Designing a minibinder for a DUF4864 protein

A tyrosine at the end of a helix, its broad ring flanked by a methionine and a second tyrosine, marks this site on a DUF4864 domain-containing protein from Cyanobacteriota. The binder is a helical protein of 89 residues. All structures and binding effects here come from computer models, not from experiments.

Target sequence: MQITETDRASIRIAIERQLQAFRNDDAVGAFVFASPGIQQTFQNPENFMQMVKNYYQPVYRPRSVIFDDLAVVNGSLAQPVLLLGPDEIPVRALYLMEKQLDGTWRIHGCHLVPIENAFESE

Starting binder: LPAQFYKDVLKIVKDNGISLKELQKIVLGQDLTASKAKKLAKEIYEKLKDTKQYKELKEKYGVENFEEEFINGITPLLFALFWEGLFNQ

The predicted pose of the binder on its target:
Amino acid sequence: MQITETDRASIRIAIERQLQAFRNDDAVGAFVFASPGIQQTFQNPENFMQMVKNYYQPVYRPRSVIFDDLAVVNGSLAQPVLLLGPDEIPVRALYLMEKQLDGTWRIHGCHLVPIENAFESE
Amino acid sequence: LPAQFYKDVLKIVKDNGISLKELQKIVLGQDLTASKAKKLAKEIYEKLKDTKQYKELKEKYGVENFEEEFINGITPLLFALFWEGLFNQ
């Protein structure tokens, strides 16, 4: 998979703007960066916002955001981002990226990788 | 409701034999919609409503519409399992 500098910038912008939208409690602004499939599944921005607010705290209110190198996982492009959540415990967010027909990138999934599964440790 | 409520909801689901991994398989294997997520959340509620842990949680928060709030606490959990699970296939 060839990734251009334009692709890298577009991926970073999508994630940064979505994180900023969460910080502003802007559900519509966050939802526009979700892939079409995610938008169809959640149906509206408030369903998406409620999921993030209540079960993705490091994404909702990160204290620190550090982008790592892009990776290919199972044939799909992932953007690793190191997030420091409100509890000051770092997590590695793996953003599954989907390229759109117009060449922009949207977020199709997000897996938080702590030392153990966050849903099992909480 | 406070952030602790959502942690309490997650704990009751896990402690009463409802596997998060199995739930994740269910939501990934369907064309999950908001309507289907709410329906599944009601089914989970029906499994939990008579447990000691649910009754204790209902007393802890003391709100009149606790049934609805509990179901609304499960629905975003199902979406979270879906969003996470797309990465894992």

Each round swaps binder residues in the running best, which at first is the starting binder.

Round 1. Binder F79, on helix 5, lies against target T41, F42, N47 and M51. What does F79→V do?

Prediction: The variant is a much poorer predicted binder, and its position on the target is uncertain. Valine is probably too short for this patch, and its branching near the backbone suits helices poorly.

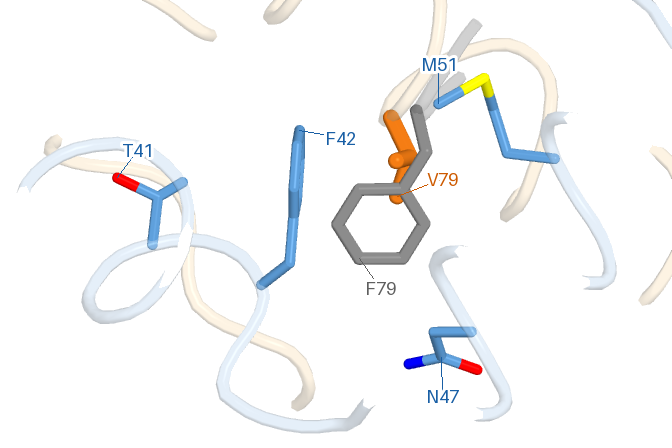
F79→V, with the old side chain gray, the new one orange, and target T41, F42, N47 and M51 blue. Throughout, dashed lines are the polar contacts of just the one model drawn; the description keeps to bonds found in a majority of the models.

Round 2. Binder A34 grazes target T41, Q43 and N47, while binder L77 rests on target Y55 and F119. How does A34→S + L77→I fare?

Prediction: The pair is predicted to be deleterious. No reliable placement emerges. Either the added hydroxyl or the reshaped hydrophobic side chain could be responsible.

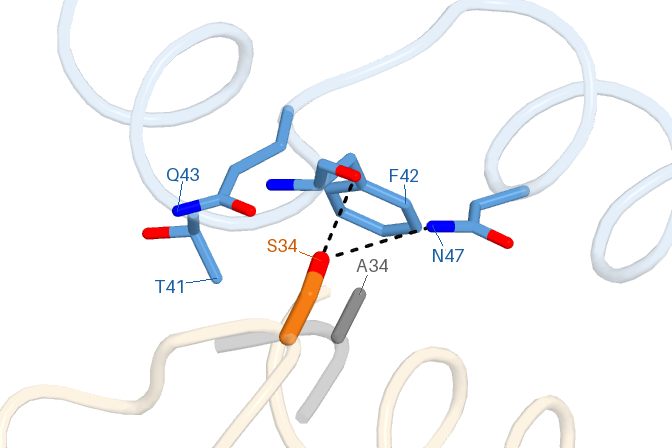
A34→S beside target T41, F42, Q43 and N47.

Round 3. Binder V9, on helix 1, only just reaches target Y55. What follows from V9→Y?

Prediction: This swap is predicted to be strongly deleterious. The bound arrangement becomes uncertain, perhaps because the large ring crowds the interface or the binder's own helices.

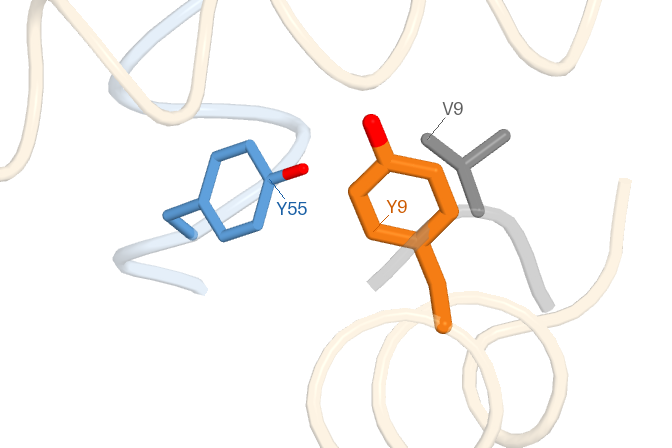
V9→Y near target Y55.

Round 4. Binder L32 sits in a loop, brushing target T41. What about L32→F?

Prediction: The result is a much better predicted binder and becomes the running best. The ring itself still only brushes T41, but binder A34 gains a backbone-to-backbone hydrogen bond with that residue and meets target Q43. Binder P76 leaves target M51. The benefit may be indirect, with phenylalanine settling the loop against the target.

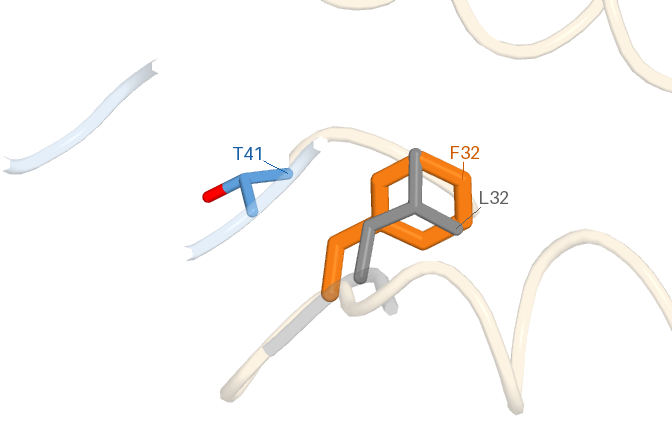
L32→F next to target T41.

Round 5. Binder F79 still covers target T41, F42, N47 and M51. How does adding a hydroxyl, F79→Y, play out?

Prediction: It gives a much poorer predicted binder. Tyrosine keeps the other contacts but loses target T41, and the hydrogen bond from binder A34 to T41 disappears. The longer, polar tip probably disturbs that backbone pairing.

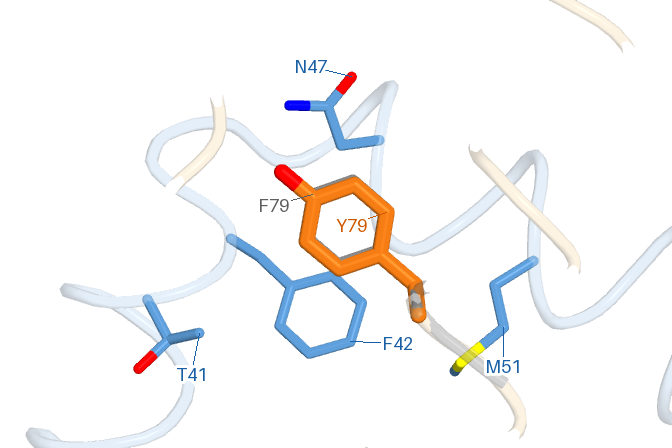
F79→Y among target T41, F42, N47 and M51.

Round 6. Binder K21, on helix 2, skims target E120, and binder F79 occupies the same patch as before. What does K21→M + F79→Y bring?

Prediction: Together they are predicted to be strongly deleterious. M21 makes no lasting contact, Y79 again misses target T41, and binder L20 and L81 lose target F119. Round 5 suggests that the tyrosine is enough to explain this.

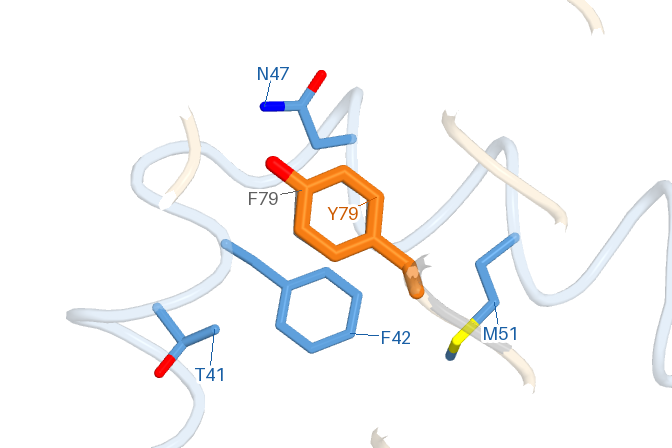
F79→Y from this pair, with target T41, F42, N47 and M51.

Round 7. What if F79→L replaces the ring facing target T41, F42, N47 and M51?

Prediction: Leucine makes a much better predicted binder and joins F32 in the running best. It touches just target F42 and M51, while binder A34 gains target F42 and N47, and binder S35 makes a backbone hydrogen bond to target Q43. A backbone hydrogen bond between binder Y6 and target Y55 is lost. Leucine seems to reach farther than valine while leaving helix 3 more room than either ring does.

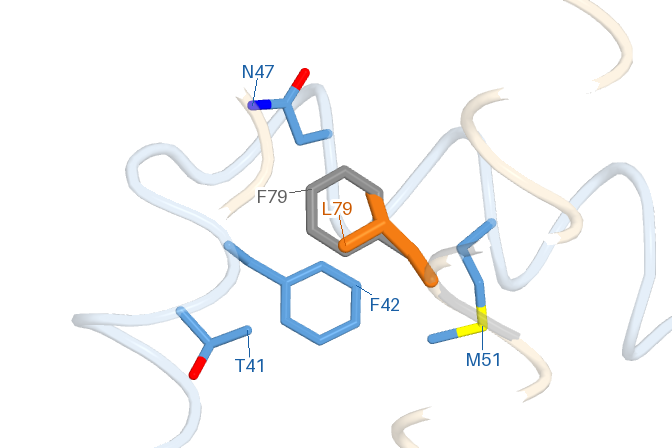
F79→L facing target T41, F42, N47 and M51.

Round 8. Binder L79 meets target F42 and M51, and binder A80 nestles against target M51, Y55 and Y56. How does L79→F + A80→Y compare?

Prediction: This is a much poorer predicted binder. Y80 keeps alanine's partners and F79 regains target N47, but binder A34 loses target F42 and binder Y6 loses target Y55. Undoing round 7 probably contributes, so the tyrosine's own cost is unknown.

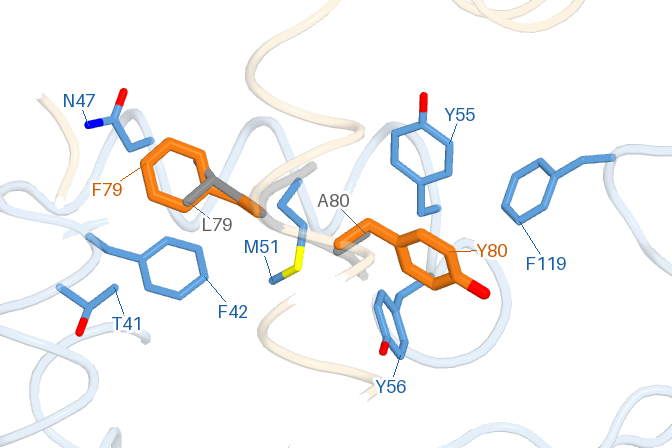
L79→F + A80→Y, with target residues including F42, M51, Y55 and Y56.

Round 9. Binder L81, on helix 5, leans on target F119. What is the effect of L81→A?

Prediction: The swap is predicted to be deleterious. Alanine has no stable target contact, and binder A80 loses target Y55. New hydrogen bonds from binder E84 to target Y56 and the L112 backbone apparently cannot replace the hydrophobic packing.

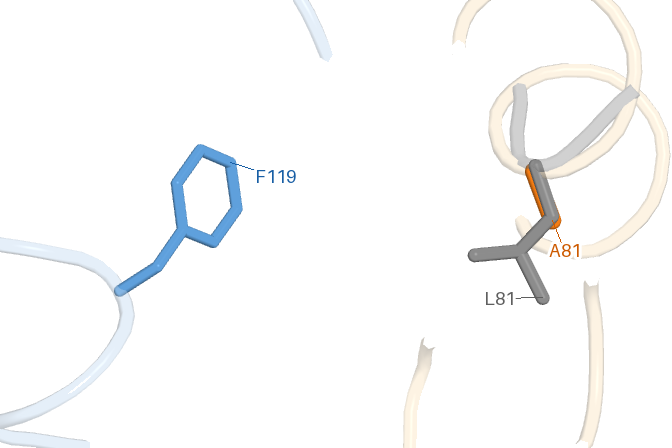
L81→A opposite target F119.

Round 10. Binder A80 points its methyl group at target M51, Y55 and Y56. What happens with A80→N?

Prediction: Asparagine is predicted to be strongly deleterious. The binder cannot be placed reliably. A larger, polar amide probably fits badly in this close, mostly hydrophobic space.

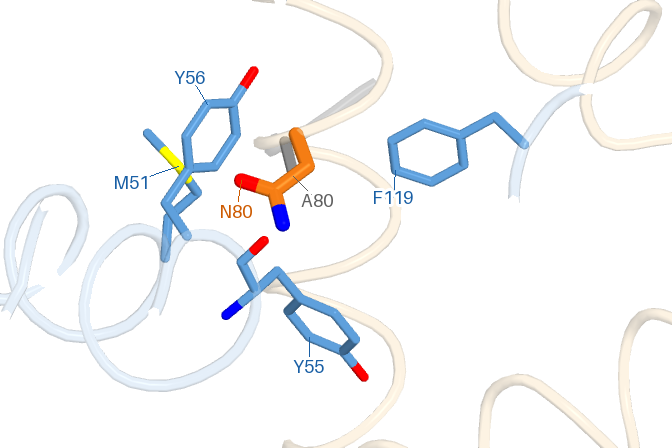
A80→N laid onto the earlier design's pose, with target M51, Y55, Y56 and F119.

Round 11. Binder L77 touches target Y55, and binder F87, late in helix 5, covers target V73, A78, L94 and H111. Where does L77→A + F87→N lead?

Prediction: It leads to a much poorer predicted binder. A77 still reaches target Y55. N87 hydrogen-bonds to the target's L94 backbone and meets its L96, C110 and H111. Both swaps remove hydrophobic surface, a plausible cost that cannot be divided between them.

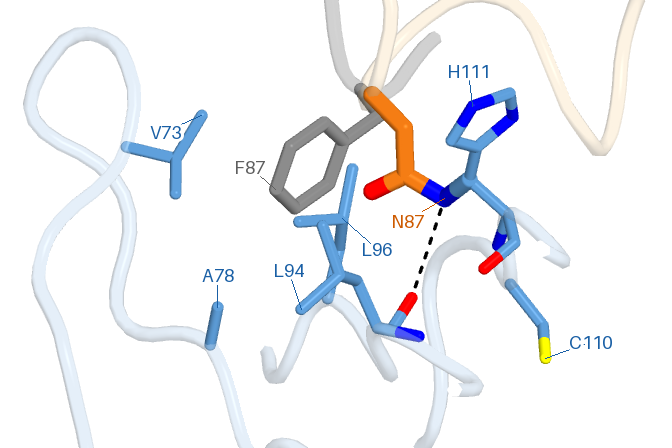
F87→N amid target V73, A78, L94, L96, C110 and H111.

Round 12. On helix 5, binder G73 makes a backbone hydrogen bond to target Y55. Binder E84 hydrogen-bonds to target H111 and lies against it and F119. What comes of G73→W + E84→H?

Prediction: The combination is predicted to be deleterious. Both hydrogen bonds persist, W73 adds target N54, and H84 bonds to the target's L112 backbone. However, binder Y6 loses target N54, and binder positions 20 and 84 lose target F119. The new contacts may merely displace useful ones.

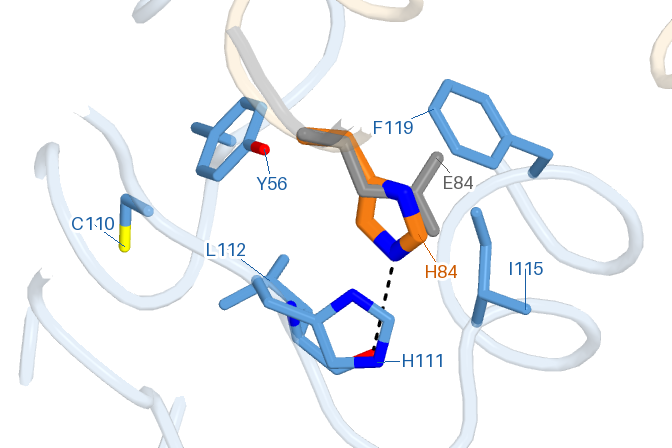
E84→H, with target residues including Y56, H111, L112 and F119.

Round 13. Binder T33, in the loop before helix 3, rests on target Q43. Does T33→S matter?

Prediction: It is predicted to be neutral, and the running best keeps threonine. Serine lightly contacts target T41 and Q43, and the missing methyl group seems to count for little.

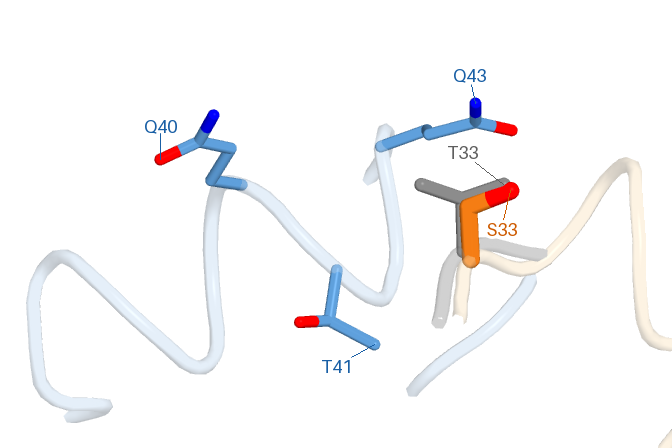
T33→S beside target Q40, T41 and Q43.

Round 14. Binder G73 and E84 hold their hydrogen bonds to target Y55 and H111, respectively. How does G73→E + E84→L do?

Prediction: A much poorer predicted binder results. E73 bonds to target N54 instead, L84 lies against target Y56, I115 and F119, and binder L79 loses target M51. Losing the original hydrogen bonds may unseat helix 5, though neither swap is tested alone.

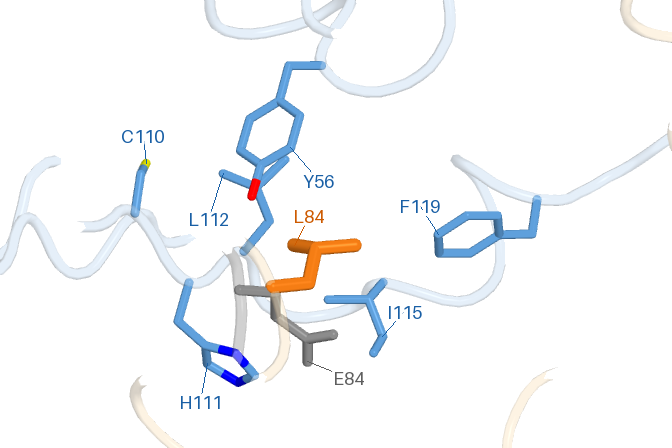
E84→L, with target residues including Y56, H111, I115 and F119.

Round 15. Binder T33 remains against target Q43. What does T33→F change?

Prediction: The ring is predicted to be strongly deleterious. It only grazes target T41, and binder S35 loses a hydrogen bond to target Q43. Since serine is tolerated, this loop position probably needs a small or polar side chain.

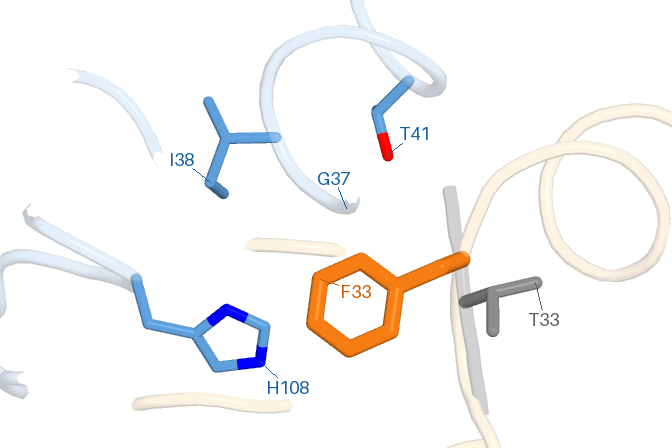
T33→F, with the old binder laid onto the new pose near target G37, I38, T41 and H108.

Round 16. Binder F82 touches target T41, and binder F87 spans target V73, A78, L94 and H111. What about F82→A + F87→M?

Prediction: The variant is a poorer predicted binder. A82 has no lasting contact, while M87 meets target V73, L94, L96 and H111. Lost packing at binder position 82 is a plausible cause, but methionine may contribute.

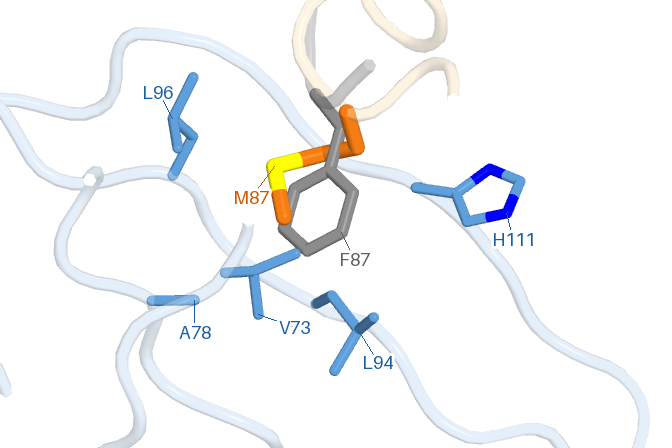
F87→M against target V73, A78, L94, L96 and H111.

Round 17. Binder P76, in helix 5, sits on target M51 and Y55, and binder F87 still covers target V73, A78, L94 and H111. How does P76→D + F87→V fare?

Prediction: The pair is predicted to be beneficial, and both enter the running best. D76 keeps proline's partners, adds target Q50 and hydrogen-bonds to target N54. V87 lies on target G109, C110 and H111. Binder W83 gains target V52, and binder Y6 and N88 gain hydrogen bonds to target N54 and N74, although binder L20 and L81 leave target F119. Removing proline may relax the helix, or valine may let it sit closer; neither swap can be credited alone.

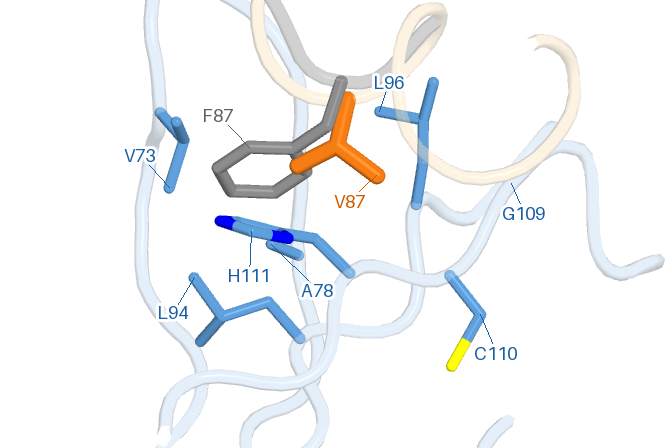
F87→V, with target residues including V73, L94, G109, C110 and H111.

Round 18. Binder L86 leans on target H108, and binder V87 on target G109, C110 and H111. What follows from L86→E + V87→R?

Prediction: These swaps are predicted to be strongly deleterious. E86 hydrogen-bonds to target N74, which loses its bond to binder N88. R87 lies against target H108 and bonds to its backbone. Charged groups are costly to draw out of water, and these bonds probably do not repay the lost packing.

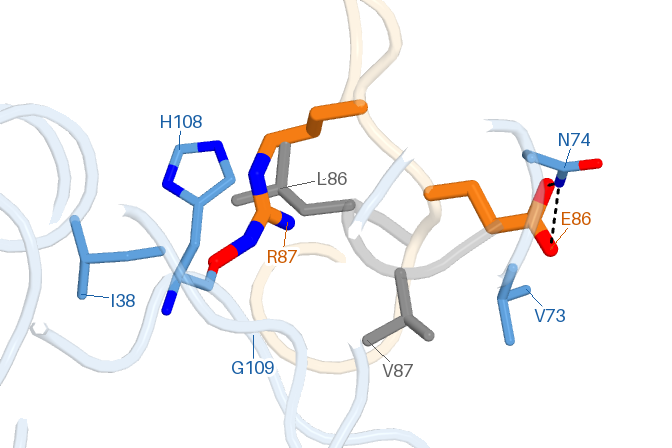
L86→E + V87→R, with the old binder laid onto the new pose near target I38, V73, N74, H108 and G109.

The best design overall carries L32→F + P76→D + F79→L + F87→V. It is a much better predicted binder than the start, and its interface is modelled with confidence.

Final binder: LPAQFYKDVLKIVKDNGISLKELQKIVLGQDFTASKAKKLAKEIYEKLKDTKQYKELKEKYGVENFEEEFINGITDLLLALFWEGLVNQ

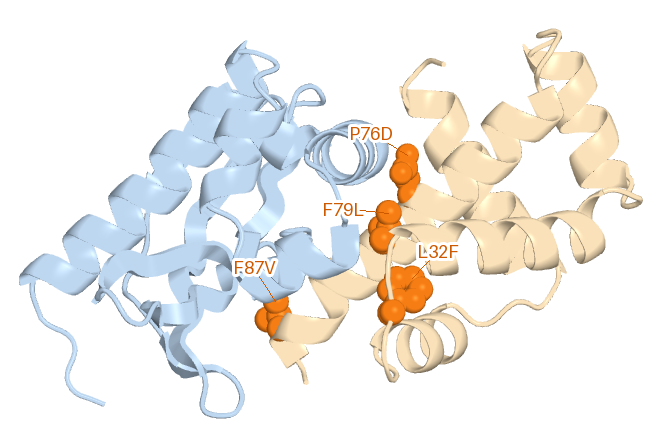
The whole final complex, with the target pale blue, the binder pale orange and the side chains that differ from the start as orange spheres.

The predictions favor a binder whose helix 5 runs from the target's M51 and Y55 to its strand at H108 through H111. On that helix they favor leucine at 79 over valine or either ring tried, a small alanine at 80, and leucine over alanine at 81. Binder W83, never swapped, lies among target I38, F48, M51, V52 and Y56 and pairs its backbone with target C110. Aspartate at binder position 76 and valine at 87 are favored together. In the binder's loop, phenylalanine at 32 and threonine or serine at 33 appear to support backbone hydrogen bonds to target T41 and Q43.

The predictions argue against bulky rings at binder positions 9 and 33 and a polar amide at 80. On the weaker evidence of paired swaps, they also favor keeping binder G73 and E84 for their hydrogen bonds, retaining L77 and F82 for packing, and avoiding charges at 86 and 87.